The target is bacterial D-aminoacyl-tRNA deacylase.

Target sequence: MRVVLQRVSEASVLVDGEVVGAIGPGRGLLLFVGFTHGDGPDVLPRMADKILRLRIFADSAGKMNLSALDVGASLLVVSQFTLYADIRQGRRPSFTDALPPDPAALLFDAFVRELRSSGLTVSTGRFGAHMEVRLVNDGPVTLFLDDRELWPKGD

Starting binder: GIERIRIFDATLKKSRLSSEELRIIKEYAVYVAKRRGNPVKVRIIIEYEKNDNGSTDLYVTLELEHD

Modelled complex:
């Protein structure tokens, strides 16, 4: 499971010229989420908790000491299978490491439910659609999260 | 009492669940049920609705019977 996290003041997803999900203006996170073969539901609460508790929002002294939970951030969650692109061989990306659409759709839906259980506002894109994503990165702050790097002991 | 929880509301490209999708549904159902006290009975209800464009809407509901 991979996530690209951006701290945003606003973000939106358009499909065929229509907004299907949006957050802001205000304190927010845009999450691009991808899955690989062997991913199951057990990683979802761990990744959700990690994201929700990262101290990446400024406190009253301007230091990054507050989490999304502390500030009541809004979340926009967008499926992104290309996070599992293999670009090591030639110039054409390979996507064989990306989980197929249907099992990925299930894990994506479950991940959104885990995030919503926090009580924060969670909006989504449209899974599998061609999406236009608009954002204002506020910082900038951009983090790459990989479950196999965060929790490398898979036995 | 009976508690009903929607655990999946997703659109799939195909109308039939693979073994991988069934594994994901089962594992997530077990996870959700463990967070909902100690039910004496658990049912997993899987419903399909085929769309005009050939995609399938999947609805999965847990029914938890509590003492």
């Amino acid at each position: 499971m991979r996530v690209v996290l951006q701290r945003v003041s606003e973000a939106s997803v358009l499909v065929d010229g229509e907004v299907v999900g949006a957050i802001g203006p205000g304190r927010g996170l845009l999450l691009f989420v991808g899955f690989t073969h062997g991913d199951g539901p057990d990683v979802l609460p761990r990744m959700a908790d990690k994201i929700l508790r990262l101290r990446i929002f400024a406190d009253s002294a301007g230091k990054m000491n507050l989490s999304a939970l502390d500030v009541g951030a809004s979340l926009l969650v967008v499926s992104q299978f290309t996070l599992y692109a293999d670009i090591r061989q030639g110039r054409r990306p390979s996507f064989t490491d990306a989980l197929p659409p249907d099992p990925a759709a299930l894990l994506f839906d479950a991940f959104v439910r885990e995030l919503r259980s926090s009580g924060l506002t969670v909006s989504t894109g449209r899974f599998g659609a061609h999406m236009e994503v608009r954002l204002v990165n506020d910082g900038p702050v951009t983090l790459f999260l990989d479950d196999r790097e965060l929790w490398p002991k898979g036995d | 009492g009976i508690e009903r929880i929607r655990i999946f509301d997703a659109t799939l490209k195909k109308s039939r669940l693979s073994s991988e999708e069934l594994r994901i549904i089962k594992e997530y159902a077990v996870y959700v049920a463990k967070r909902r006290g100690n039910p004496v009975k658990v049912r997993i209800i899987i419903e399909y609705e085929k769309n005009d464009n050939g995609s399938t809407d999947l609805y999965v509901t847990l029914e938890l019977e509590h003492d």

All structures and binding outcomes here were computed, and none has been measured.

The first trial made Ala10Asn + Leu12Ile in the first strand of the starting binder, the initial reference. Ala10 only grazed target Leu106, while Leu12 rested against target Asp102 and Leu106. With both swapped in, predicted binding ended up about the same, and the reference stayed. Asn10 gained contact with target Leu106 and a hydrogen bond to Asp109, but Ile12 lost Leu106, and binder Asp9 lost its backbone hydrogen bond to Asp109. Gains and losses may have cancelled.

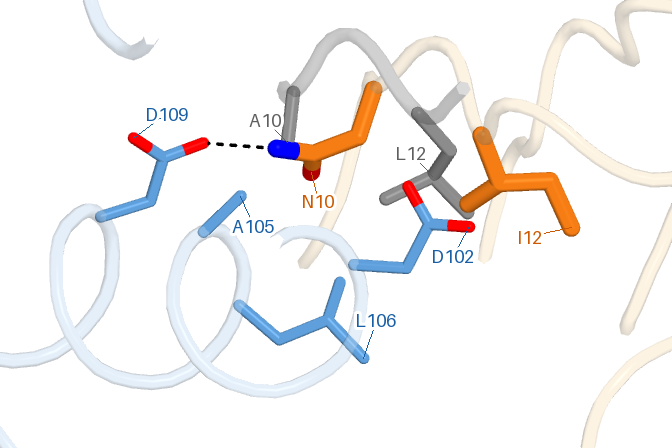
Ala10Asn + Leu12Ile near target Asp102, Ala105, Leu106 and Asp109, with old side chains gray, new ones orange and target residues blue. The close-ups each come from a single predicted structure, whose polar contacts are dashed; a bond that most other predictions lack is treated as absent in the text.

Trial 2 made Phe8Met on the same strand, where the ring had lain against target Leu106 and Ala110. This variant was predicted to associate more readily and became the reference. Met8 kept only Leu106, while binder Ala10 now touched target Ala105. Perhaps the flexible methionine let the strand settle better against the target helix.

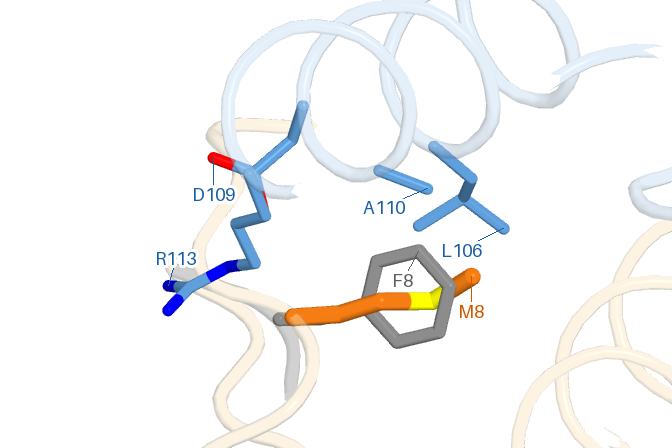
Phe8Met with target Leu106, Asp109, Ala110 and Arg113.

Trial 3 put Glu21Asp + Glu27Asn into the binder's helix. Glu21 had touched target Pro103, Leu106 and the like-charged Asp102, and Glu27 had touched target Pro41. In the model, the pair seemed strongly unfavorable to binding, and it was dropped. Asn27 still reached Pro41, but the shorter Asp21 kept only Leu106. Lost packing probably outweighed any relief from charge repulsion, though neither change was tested alone.

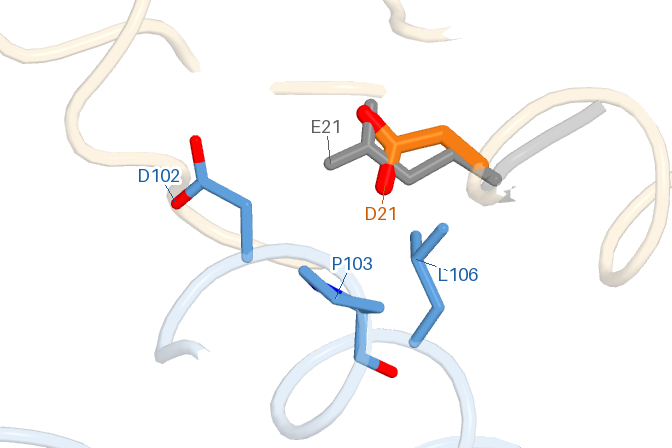
Glu21Asp with target Asp102, Pro103 and Leu106.

Trial 4 combined Ala10Val + Leu58Val. Ala10 sat against target Ala105, and Leu58, on the third strand, just brushed target Leu106. Predicted target engagement was comparable to the reference, so neither was kept. Val10 touched target Leu106 and Asp109 instead, while Val58 made no lasting contact, apparently an even trade.

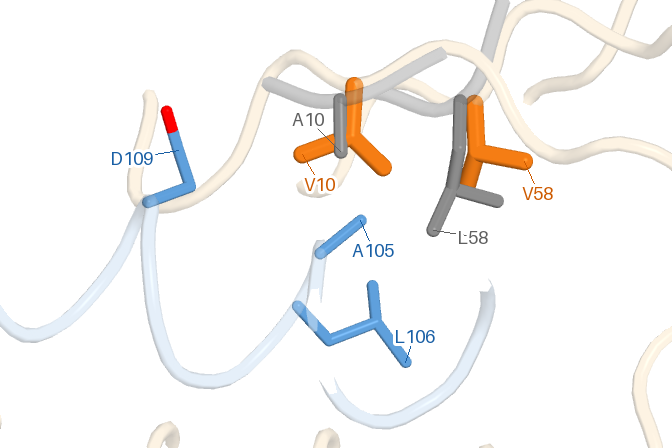
Ala10Val + Leu58Val with target Ala105, Leu106 and Asp109.

Trial 5 made Asp9Glu + Tyr31Met. Asp9 had a backbone hydrogen bond to target Asp109, while Tyr31, in the helix, touched target Pro45 and Glu114 and hydrogen-bonded to the latter. The swap gave a stronger predicted binder, which became the reference. Glu9 kept the backbone bond and added a salt bridge to target Arg113, and Met31 left Glu114 to lie against target Pro41 and Pro45. Glutamate's longer reach and methionine's fit to nonpolar proline rings could each have helped.

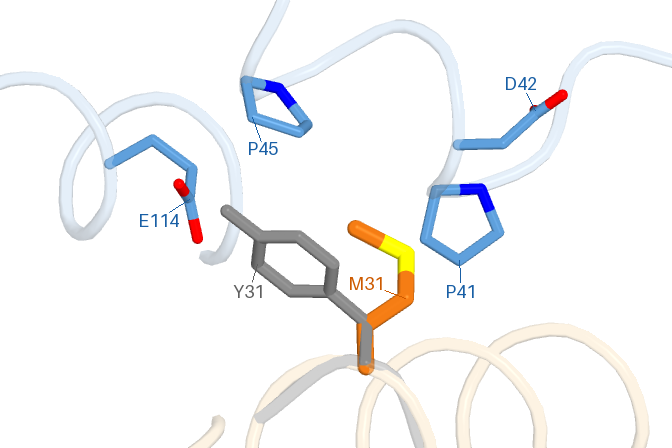
Tyr31Met with target Pro41, Asp42, Pro45 and Glu114.

Trial 6 made Lys14Asn + Tyr28Arg. Lys14, in a loop, held target Asp102 through a backbone hydrogen bond and a salt bridge. Tyr28, in the helix, touched target Pro41, Ala110 and Glu114, also hydrogen-bonding to Glu114. The variant was predicted to associate far less readily and was discarded. Neither new residue kept a steady contact, binder Ile7 lost its backbone bond to target Arg113, and binder Ile24 left target Leu106. Asparagine lacks lysine's charge and arginine is a poor substitute for an aromatic ring, so either could have unsettled the interface.

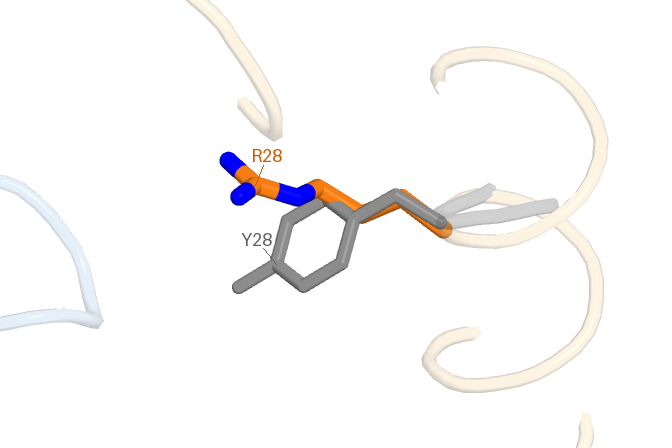
Tyr28Arg, with the old binder laid onto the new pose and no target residue close enough to draw.

Trial 7 made Arg43Lys on the second strand, at a position without steady target contact. It seemed inconsequential for predicted binding and was not kept. Lysine made no contact either and preserved the charge, which likely explains the result.

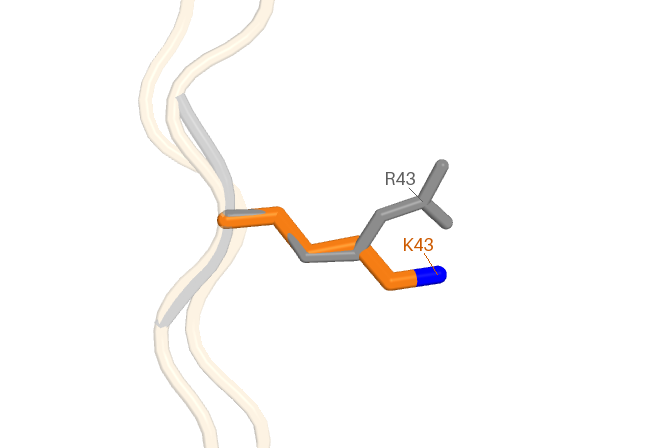
Arg43Lys, with no target residue close enough to draw.

Trial 8 paired Ala10Val + Lys13Ser. Ala10 touched target Ala105, while Lys13, in the loop, touched target Pro101 and made a backbone hydrogen bond to Asp102. Computed engagement was about level with the reference, which stood. Val10 added target Leu106 and Asp109, and Ser13 traded Pro101 for another hydrogen bond to Asp102. Losing the binder's Glu9 salt bridge and Lys14 backbone bond may have offset these additions.

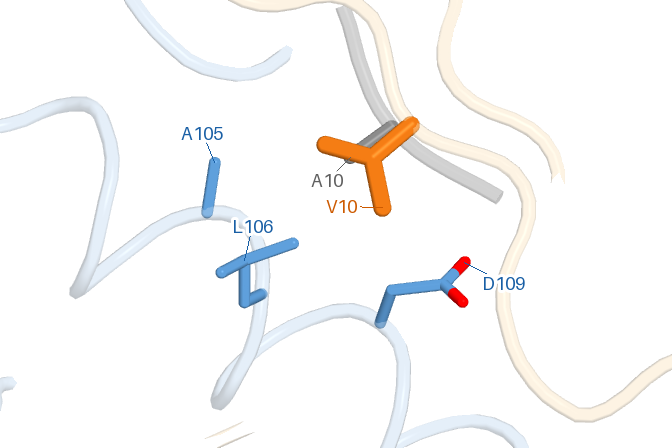
Ala10Val with target Ala105, Leu106 and Asp109.

Trial 9 made Ala10Val alone, again replacing the alanine against target Ala105. The binder was expected to bind much like the reference, so alanine stayed. Valine touched target Ala105, Leu106 and Asp109, but binder Glu9 lost its salt bridge and binder Glu21 its contact with target Asp102. Extra bulk here seemed only to redistribute contacts.

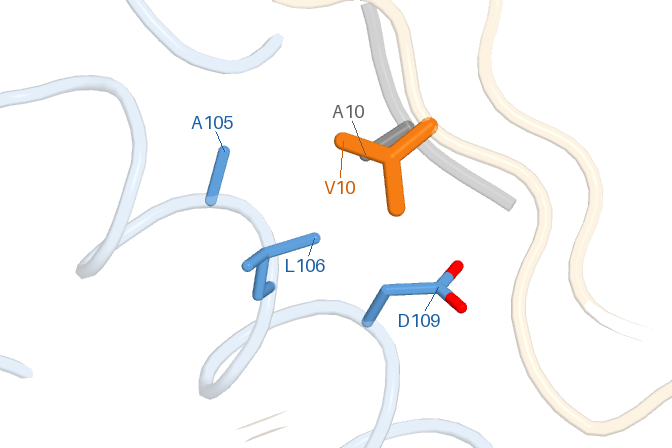
Ala10Val beside target Ala105, Leu106 and Asp109.

Trial 10 isolated Lys13Ser, removing the lysine that lay on target Pro101 and bonded through its backbone to Asp102. The variant was predicted to associate about as readily as the reference and was not adopted. Ser13 added a hydrogen bond to Asp102 while binder Lys14 lost its backbone bond there, plausibly one bond replacing another.

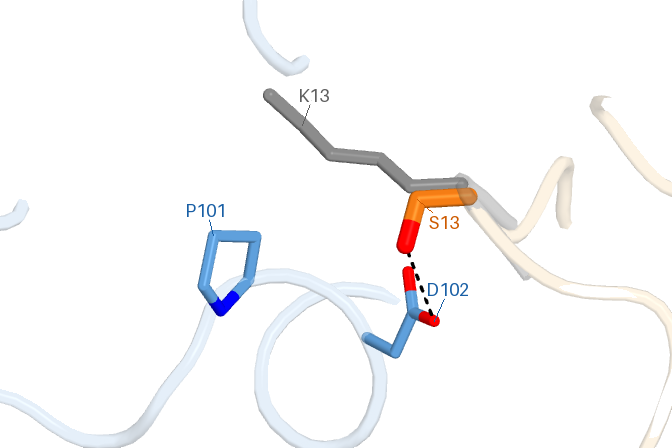
Lys13Ser with target Pro101 and Asp102.

Trial 11 made Leu58Ile, where leucine had scarcely reached target Leu106. The change appeared to matter little for modelled binding, and the reference remained. Ile58 did settle against Leu106, but binder Ile24 lost its own contact with that residue, suggesting no net gain in packing.

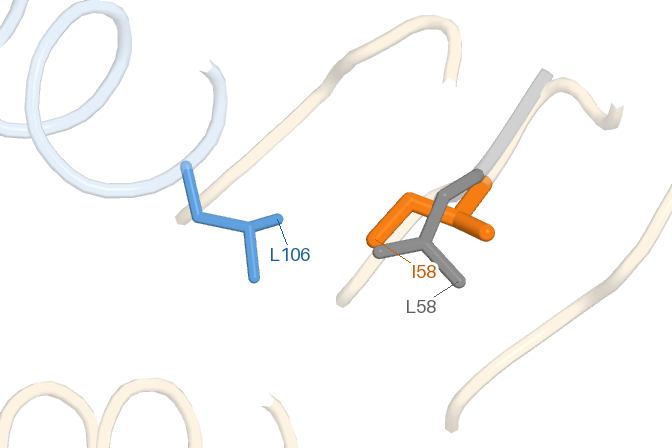
Leu58Ile with target Leu106.

Trial 12 made Ser15Val + Met31Tyr. Ser15, in the loop, had no steady target contact, and Met31 lay on target Pro41 and Pro45. Predicted engagement was reduced, and the pair was dropped. Tyr31 regained its hydrogen bond to target Glu114 but gave up Pro41, and binder Ile24 lost target Leu106. Val15 stayed off the target. Together with trial 5, this suggests that methionine suited the prolines better, although position 31 never changed alone.

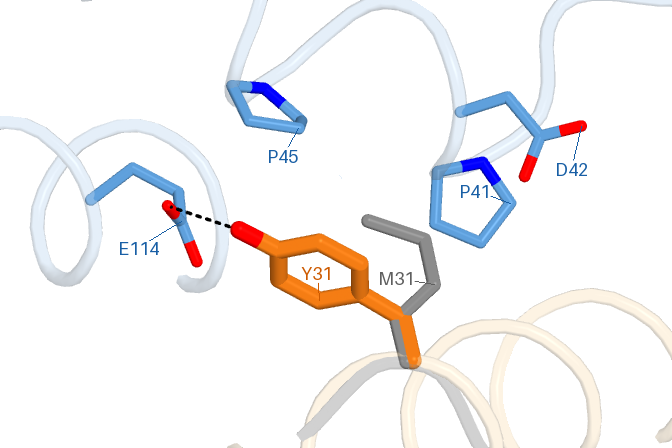
Met31Tyr with target Pro41, Asp42, Pro45 and Glu114.

Trial 13 combined Ala10Val + Lys26Arg. Ala10 touched target Ala105, whereas Lys26, in the helix, had no lasting contact. Swapping them in left predicted binding about where it was, and neither was retained. Arg26 made no steady contact, and Val10 again added target Leu106 and Asp109. That may have been balanced by the loss of binder Glu9's salt bridge and of binder Tyr28's packing against target Glu114.

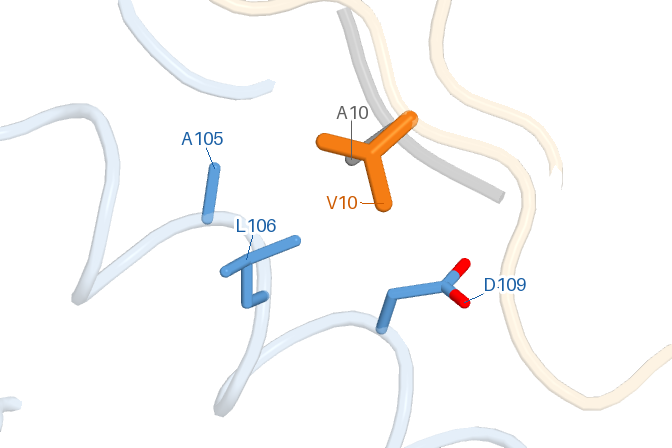
Ala10Val near target Ala105, Leu106 and Asp109.

Trial 14 made Leu58Phe, replacing the leucine that skimmed target Leu106. The variant was computed to associate about as readily as the reference, which was kept. Phe58 found no steady contact, binder Ala10 lost target Ala105, and binder Lys13 lost target Pro101 and Asp102. The contacts do not explain why these losses cost so little.

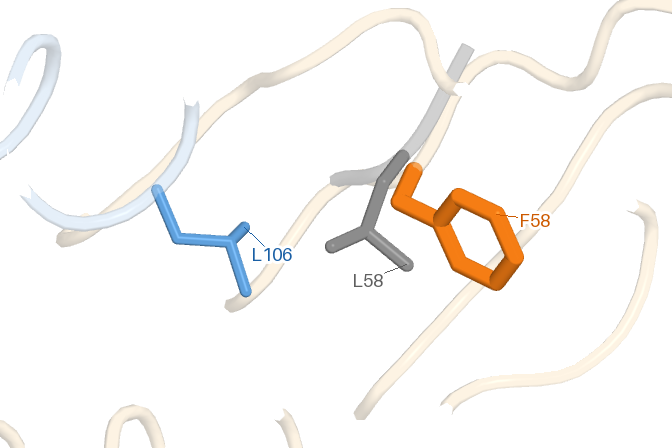
Leu58Phe with target Leu106.

Trial 15 made Lys13Ser + Asp57Asn. Lys13 contacted target Pro101 and Asp102, while Asp57, on the third strand, had no steady target partner. The pair seemed neutral for predicted binding and was left out. Asn57 stayed clear, and Ser13's added bond to Asp102 again came with the loss of binder Lys14's backbone bond, probably an even exchange.

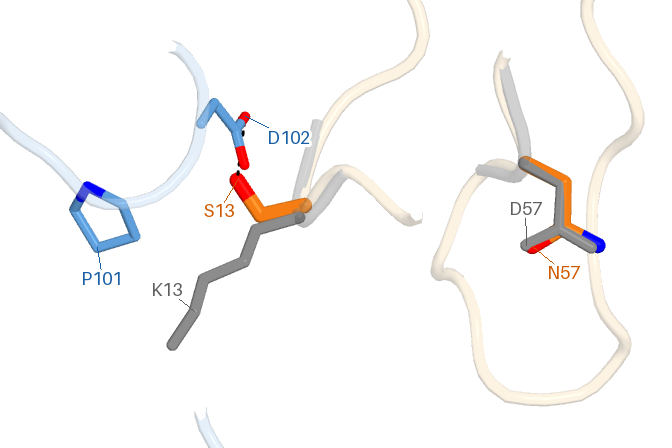
Lys13Ser + Asp57Asn with target Pro101 and Asp102.

Trial 16 made Lys13Ser + Asn53Asp, changing the same lysine by target Pro101 and Asp102 along with a loop residue lacking steady contact. Modelled engagement was comparable, so the reference held. Ser13 repeated its hydrogen-bond exchange, and Asp53 remained off the target, where its charge presumably mattered little.

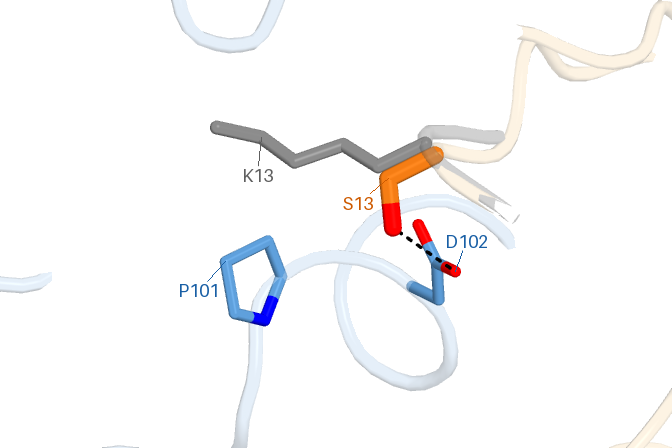
Lys13Ser beside target Pro101 and Asp102.

The best design overall came from trial 5 and carried Phe8Met + Asp9Glu + Tyr31Met. It was predicted to bind far better than the start, with a confidently modelled interface.

Final binder: GIERIRIMEATLKKSRLSSEELRIIKEYAVMVAKRRGNPVKVRIIIEYEKNDNGSTDLYVTLELEHD

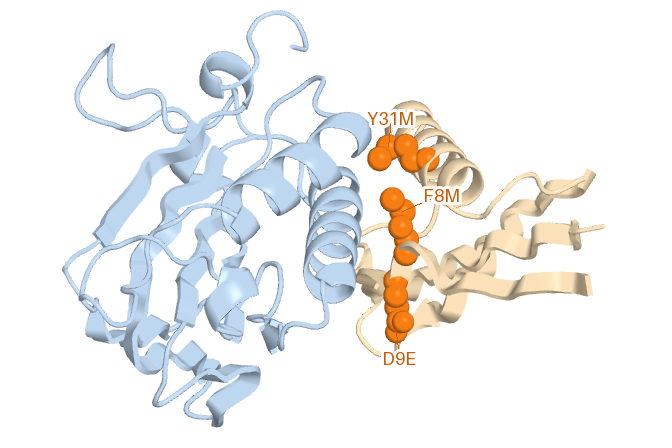
The final complex, with the target pale blue, the binder pale orange and side chains differing from the start as orange spheres.

For this target, the predictions favored a binder strand and loop held by backbone hydrogen bonds: Arg6 and Ile7 to target Arg113, Glu9 to target Asp109, and Lys13 and Lys14 to target Asp102. Nonpolar binder residues Met8, Leu12, Ile24 and Ile25 gathered around target Leu106, with methionine preferred over phenylalanine at position 8. Methionine also appeared preferable to tyrosine at binder position 31, against target Pro41 and Pro45. Binder Lys14, Arg35 and Glu9 formed salt bridges to target Asp102, Glu114 and Arg113 respectively, although several variants lost the last without a net penalty.

The predictions argued for keeping the binder's long Glu21, positive Lys14 and aromatic Tyr28, along with Glu27. Replacing these gave the largest setbacks, though only in pairs, so individual blame is uncertain. The changes tried at binder positions 10, 13 and 58 offered no predicted gain even when they added contacts, usually while others disappeared.